# Side-chain swaps in a nanobody against Holliday junction resolvase

The target is Holliday junction resolvase: MSSRKGYRSELEAVHEYEKRGWTVYKPQKTSKFGTQDIFGMFDLIALSPDGSEIHFVQVKSNSTHGFLKKLKDWREKHKVKKVEWRLMVRLDARKHETKWRIYR

The starting nanobody, numbered sequentially like the target rather than by an antibody scheme: EVQLVESGGGLVQAGGSLRLSCVASGITSPLFAMAWYRQPPGNERDWVATILLDIPFYADSVKGRFTVSRDNAKNTLYLQMNSLEPEDTATYYCWDVLQDIWGQGTLVTVSS

Modelled complex:
């Protein structure tokens, strides 16, 4: 479930994919408590420009918020060729040189 | 073993419509992901559309003109092609993304 800050980080992640030519699906907000997650786990799906790679992405701000354990457990159960299950953490630009930390 | 067979290609006039079918034999996965690609004469194979979990994705060149869909009961992937242009002339292939299996292709020729 995203907050206003989390929603902005999600839109920034969408932009990062789109500027590299990827096509992104992000579910519409359907409740007052946030956007409905994909599989209860991911905020967006990104498809590579040539259609050959699929990323399922959870977006977090500042930290992993405990998602890494969930992601590890998910990946153990869902090993799928051509699919990457990914966490992207938006970092504070005042504290870090990189804008994103990516766990895959 | 999964096999994919495309059909529905042919000669059609510009502005016309055509529906391609891709019949899959075998068991589809919970993350059903099927795609259409096309290879114009003398050119590389280009992505056209993908359907994943009933979510359609389209290349910019076909958006608004083509519709990808599937019928799970028939294990069939469809590509509805409207407002066809000569530049749509190609051999169209279906691809099972997760299993990395291609069909044989079906030729679409769009005449002016």
């Amino acid at each position: 479930m995203s907050s206003r800050k989390g929603y902005r980080s999600e839109l920034e992640a969408v932009h990062e994919y789109e500027k590299r030519g990827w096509t992104v699906y992000k579910p519409q907000k359907t409740s007052k408590f946030g956007t409905q997650d994909i599989f209860g786990m991911f905020d967006l799906i990104a498809l590579s420009p040539d259609g050959s790679e699929i990323h399922f992405v959870q977006v977090k701000s500042n930290s992993t918020h405990g998602f890494l354990k969930k992601l590890k457990d998910w990946r153990e159960k869902h090993k799928v060729k051509k699919v990457e299950w990914r966490l992207m953490v938006r970092l504070d630009a005042r504290k870090h040189e990189t804008k994103w930390r990516i766990y895959r | 073993e999964v096999q994919l067979v495309e059909s529905g290609g042919g000669l059609v006039q510009a502005g016309g419509s055509l529906r391609l079918s891709c019949v899959a034999s075998g068991i589809t996965s919970p993350l059903f992901a099927m795609a259409w690609y096309r290879q114009p004469p003398g050119n590389e194979r280009d992505w056209v559309a993908t359907i994943l979990l009933d979510i359609p994705f389209y290349a910019d060149s076909v958006k608004g003109r083509f519709t990808v869909s599937r019928d799970n009961a028939k294990n069939t992937l469809y590509l509805q092609m409207n407002s066809l242009e000569p530049e749509d002339t190609a051999t169209y292939y279906c691809w099972d993304v997760l299993q990395d299996i291609w069909g044989q292709g079906t030729l679409v020729t769009v005449s002016s």

All structures and binding effects here are computed predictions, and none comes from an experiment.

Round 1. F57I+W95Y ranks lower than the starting design, which stays the incumbent. In that design, F57 of the binder's CDR2 lies across the target's T23, Y25 and L47, while W95 of CDR3 meets the target's S52. The variant has no reliable predicted placement. Both swaps shrink an aromatic side chain and may cost contact surface, but their effects cannot be separated.

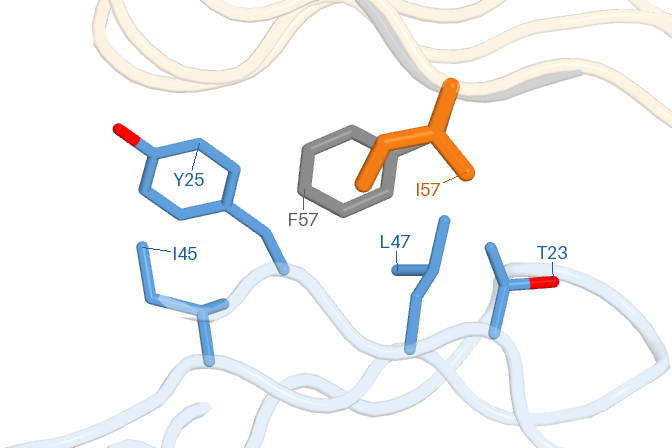
F57I near target T23, Y25, I45 and L47, with the variant laid onto the earlier pose, the old side chain gray, the new one orange and target residues blue. Throughout, dashed lines are the polar contacts of just the one model drawn; only those that persist from model to model count as bonds in the text.

Round 2. L53Y+W95H ranks far lower. The binder's L53, in CDR2, ordinarily rests against F39 in a target loop, and W95 against target S52. With a larger, more polar group at 53 and a smaller ring at 95, the modelled binding position becomes uncertain. Either change could be responsible.

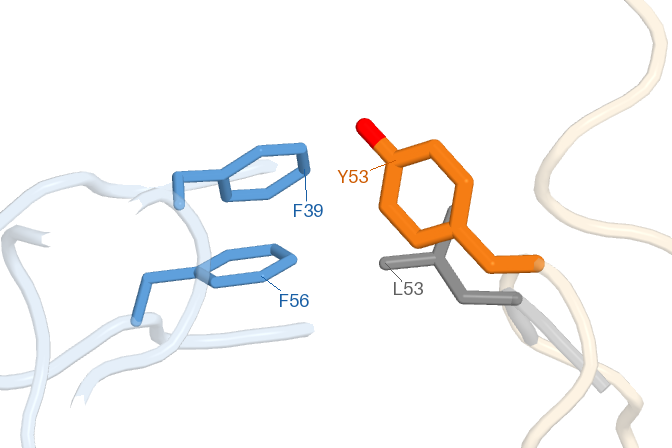
L53Y beside target F39 and F56.

Round 3. I55W+F57S falls far lower in the ranking. Both CDR2 residues lean on the target's Y25, and F57 also covers target T23 and L47. No dependable complex emerges. Tryptophan may crowd one side of this strand surface while serine leaves the other bare.

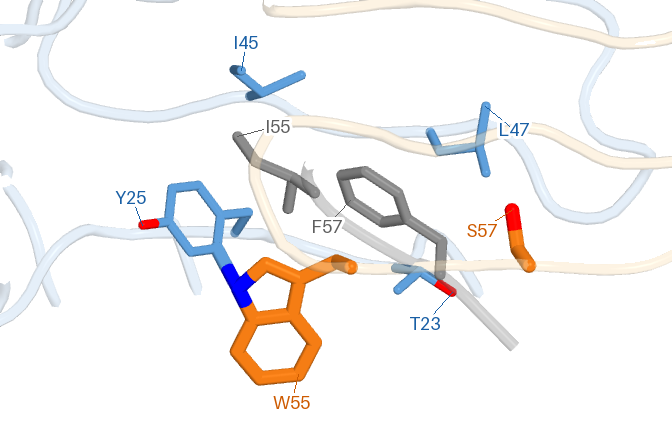
I55W+F57S with target T23, Y25, I45 and L47.

Round 4. L52M ranks lower. The binder's L52, in CDR2, sits against the target's I45 and I54, two aliphatic residues on strands. Methionine is also hydrophobic, yet the variant cannot be placed with confidence. A longer, more flexible chain may fit this patch less well than a compact, branched one.

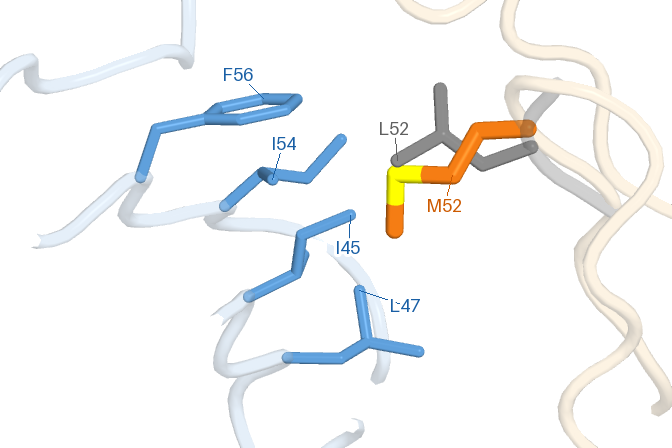
L52M among target I45, L47, I54 and F56.

Round 5. With L53G+V97I, the design ranks far lower. Glycine removes the side chain that meets target F39 and makes CDR2 more flexible. Isoleucine adds a carbon in CDR3, where the binder's V97 only grazes target I54 and K82. The modelled arrangement is too uncertain to show which matters more.

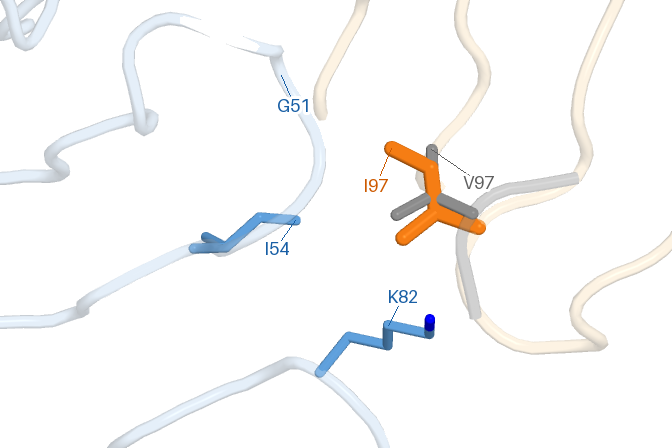
V97I, laid onto the earlier pose, near target G51, I54 and K82.

Round 6. I55L ranks far lower. The binder's I55 lies against the ring of target Y25, and its leucine isomer yields no trustworthy docking. Size and hydrophobicity are nearly unchanged, so shape is the likely issue: isoleucine branches at the beta carbon, next to the backbone, and leucine one carbon farther out.

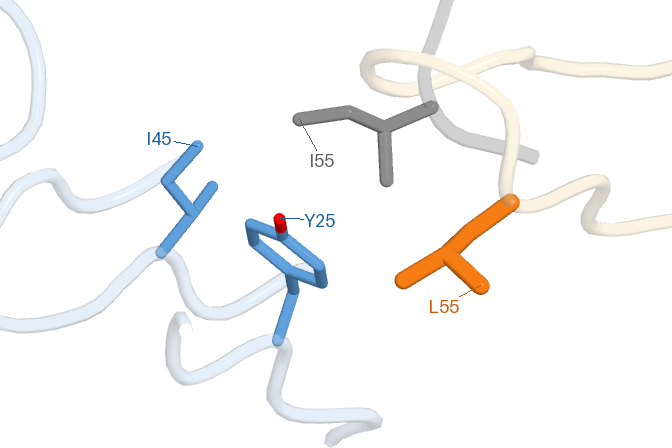
I55L next to target Y25 and I45.

Round 7. F57M places far lower than the incumbent. The binder loses the ring that spans target T23, Y25 and L47, and its position on the target becomes doubtful. As a lone swap, this suggests that hydrophobicity is not enough at 57. A flat, rigid ring probably covers the surface better than a flexible chain.

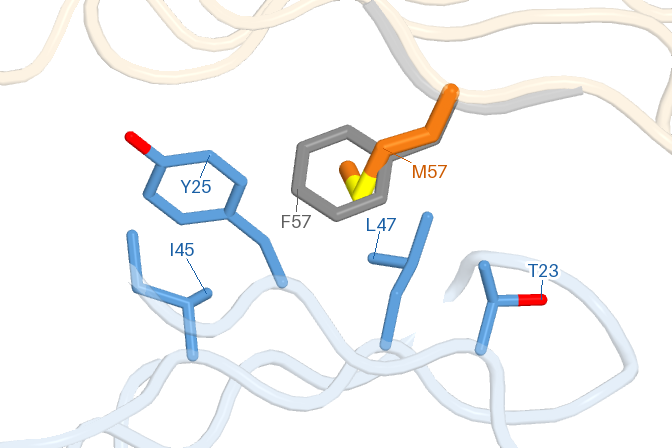
F57M, laid onto the earlier pose, with target T23, Y25, I45 and L47.

Round 8. L53Y+I55P ranks far lower. The pair alters the binder's contacts with target F39 and Y25 together, and the prediction finds no convincing fit. Proline restricts the backbone and could reshape CDR2, but tyrosine at 53 also appeared in a variant that ranked far lower in round 2, so neither can be singled out.

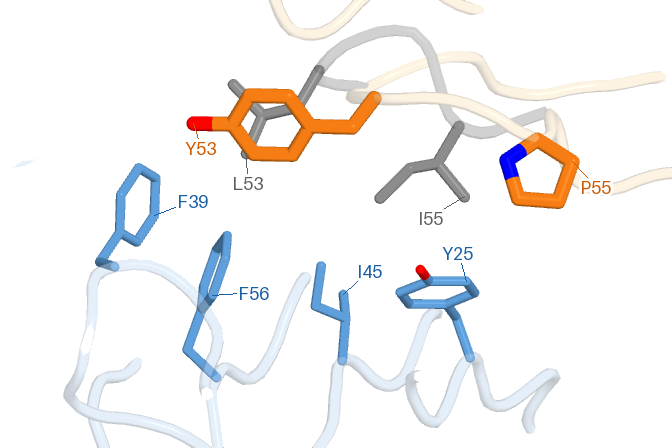
L53Y+I55P, laid onto the earlier pose, near target Y25, F39, I45 and F56.

Round 9. I55T also ranks far lower. Threonine keeps the beta branch but offers target Y25 a shorter, polar side chain, and the complex is again poorly defined. Taken with round 6, this suggests that binder position 55 needs both the shape of isoleucine and its nonpolar bulk.

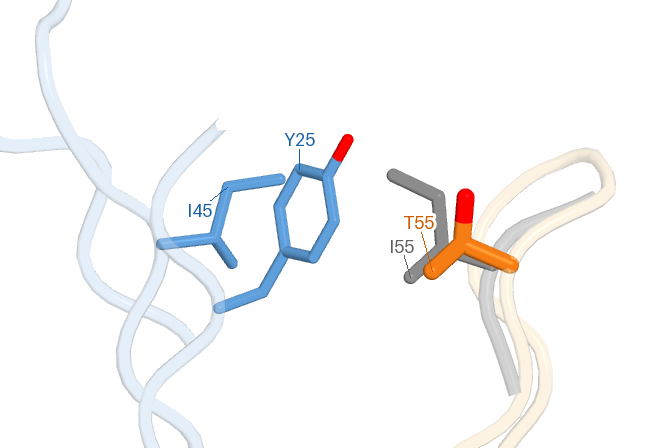
I55T, laid onto the earlier pose, beside target Y25 and I45.

Round 10. W95H ranks about level with the incumbent and is not carried forward. The binder's W95 meets target S52, whereas H95 merely brushes target K82. Elsewhere, binder L53 gains a contact with target F56, which may compensate. The large ring at 95 appears dispensable, pointing to L53Y as the likelier cause of the drop in round 2.

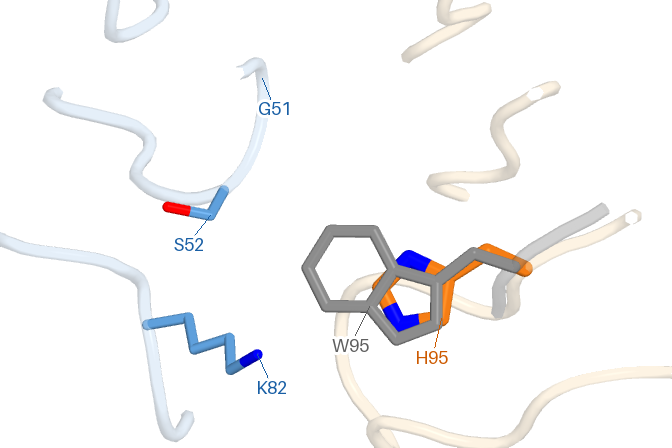
W95H with target G51, S52 and K82.

Round 11. L53G ranks lower. Binder position 53 now has no side chain to set against target F39, and the binding geometry is unresolved. Lost hydrophobic contact or a looser loop could explain this. The drop is smaller than in round 5, hinting that V97I added a penalty there.

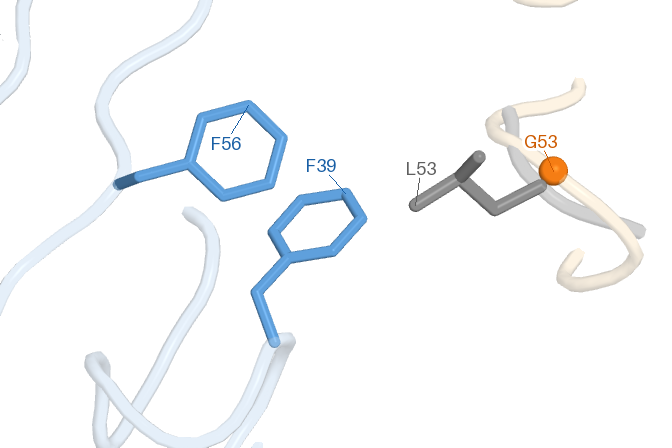
L53G, laid onto the earlier pose, near target F39 and F56.

Round 12. A33L+L53R comes out far lower. The binder's A33, in CDR1, makes only glancing contact with target I54, and L53 meets target F39. The variant settles into no clear predicted position. Leucine may be too large at 33, and arginine brings charge to a nonpolar contact, but either explanation could suffice.

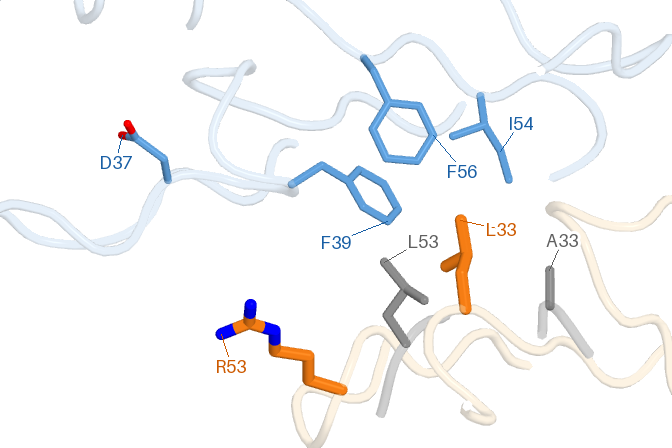
A33L+L53R with target D37, F39, I54 and F56.

Round 13. L52N+L98N ranks far lower. The binder's L52 lies against target I45 and I54, and L98 of CDR3 against V80 in a target loop. With short amides at both sites, the model gives no reliable complex. Burying a polar group against two isoleucines is plausibly costly, although the pair does not isolate that effect.

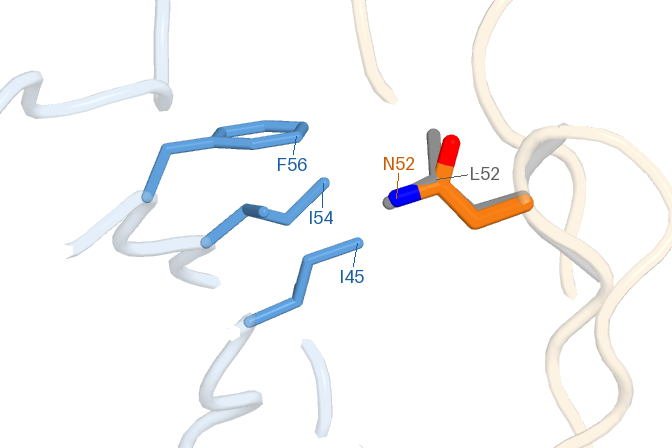
L52N, laid onto the earlier pose, near target I45, I54 and F56.

Round 14. L98Q ranks higher and becomes the incumbent. The binder's Q98 meets target V80 just as leucine did, so the contacts do not explain the gain. One possibility is that glutamine's two methylene groups maintain the contact while its amide reaches solvent, something the shorter asparagine would do less easily.

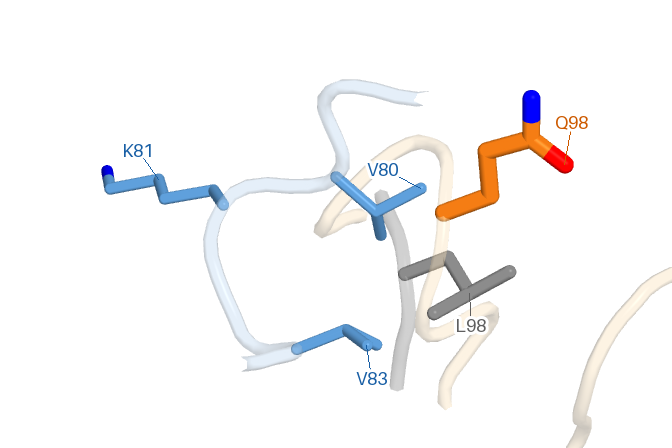
L98Q beside target V80, K81 and V83.

Round 15. F32Y+L52V ranks higher, and both swaps join L98Q in the new incumbent. In the binder's CDR1, F32 contacts target F56 and V83, whereas Y32 lies among three target aromatics, F39, F56 and W85. Binder L52, by now touching target I45, I54 and F56, gives way to a valine that keeps I45 and F56. The binder's framework Y37 also gains a hydrogen bond to the backbone of target S52. The smaller valine may let the ring at 32 settle among the aromatics, but neither swap earns the credit alone.

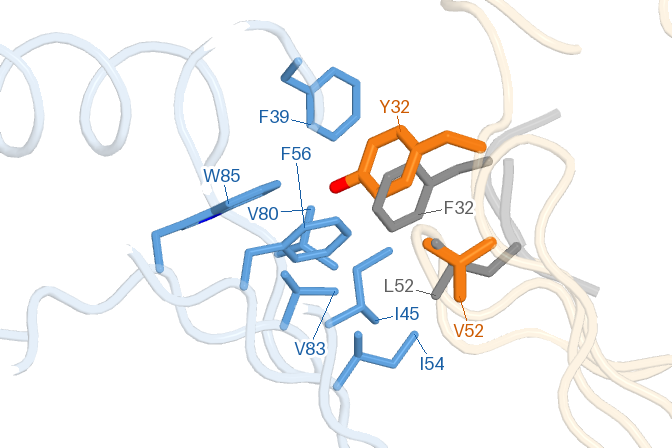
F32Y+L52V with target F39, I45, I54, F56, V80, V83 and W85.

Round 16. D100W ranks far lower. The binder's D100, in CDR3, forms a salt bridge with target K81 in the starting design but only skims target K82 in the incumbent. W100 lies against both lysines, while binder W95 loses its contact with K82. The added contact does not pay, perhaps because the bulky ring displaces a neighbor and removes a negative charge near two positive ones.

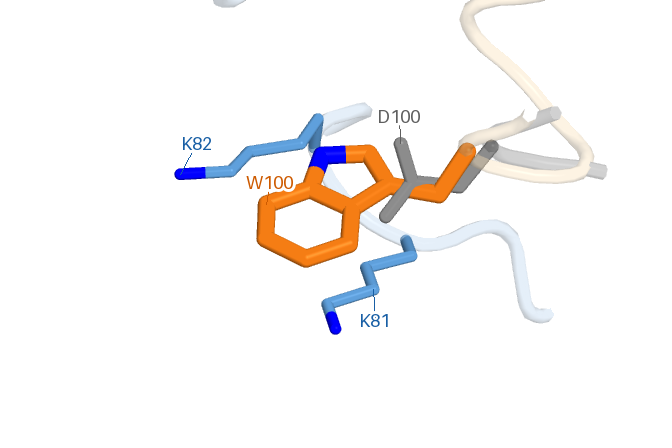
W100 from the D100W swap, with target K81 and K82.

Round 17. Y32F+D100N ranks lower. The binder's F32 keeps the same target partners as tyrosine, F39, F56 and W85, so reaching them does not require the hydroxyl. N100 makes slight contact with target K81 and K82. These contacts say little about the drop. Loss of the charge at 100 would fit round 16, but the missing hydroxyl could also contribute.

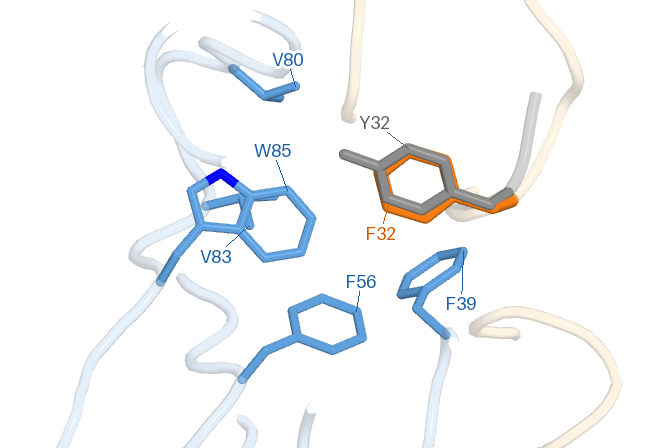
Y32F among target F39, F56, V80, V83 and W85.

Round 18. Y32D ranks lower, leaving the incumbent in place. Where tyrosine meets target F39, F56 and W85, aspartate holds no lasting contact. The binder's L31 takes up contacts with target F39, F56 and V83, while binder V52 loses target I45. A small charged group seems ill suited to this aromatic cluster, and the neighboring leucine may only partly make up for it.

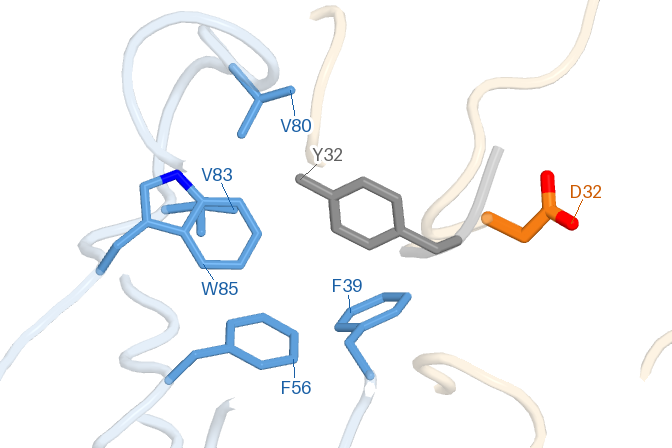
Y32D near target F39, F56, V80, V83 and W85.

The best design overall is the incumbent from round 15, which carries F32Y+L52V+L98Q. It ranks far higher than the starting design, and its interface is predicted with confidence.

Its sequence is: EVQLVESGGGLVQAGGSLRLSCVASGITSPLYAMAWYRQPPGNERDWVATIVLDIPFYADSVKGRFTVSRDNAKNTLYLQMNSLEPEDTATYYCWDVQQDIWGQGTLVTVSS

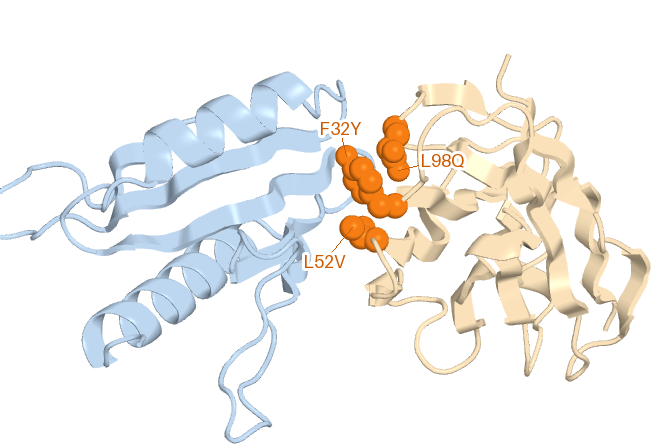
The whole final complex, with the target pale blue, the binder pale orange and the side chains of F32Y+L52V+L98Q as orange spheres.

For this target, the predictions favor closely fitted hydrophobic side chains, chiefly from CDR2. They favor a phenyl ring at binder 57 over target T23, Y25, I45 and L47, isoleucine at 55 against target Y25, and leucine at 53 against target F39. A compact, branched residue at 52 suits target I45 and F56, and an aromatic ring at 32 suits target F39, F56 and W85. The best design pairs valine and tyrosine at those two positions.

The binder's framework supplies further modelled contacts. Y37 hydrogen-bonds to the backbone of target D50, G51 and S52, and W47 lies against target L47, D50 and G51. Neither was varied, nor was binder T50, which also meets target L47. In CDR3, the predictions favor glutamine at 98 beside target V80 and keeping aspartate at 100 near the target's lysines, while histidine at 95 ranks about level with tryptophan.

The predictions argue against methionine at binder 52 or 57, glycine at 53, aspartate at 32, tryptophan at 100, and even swaps as modest as leucine or threonine at 55. Larger or charged residues at 53 and asparagine at 52 also look unfavorable, though that evidence comes only from paired swaps.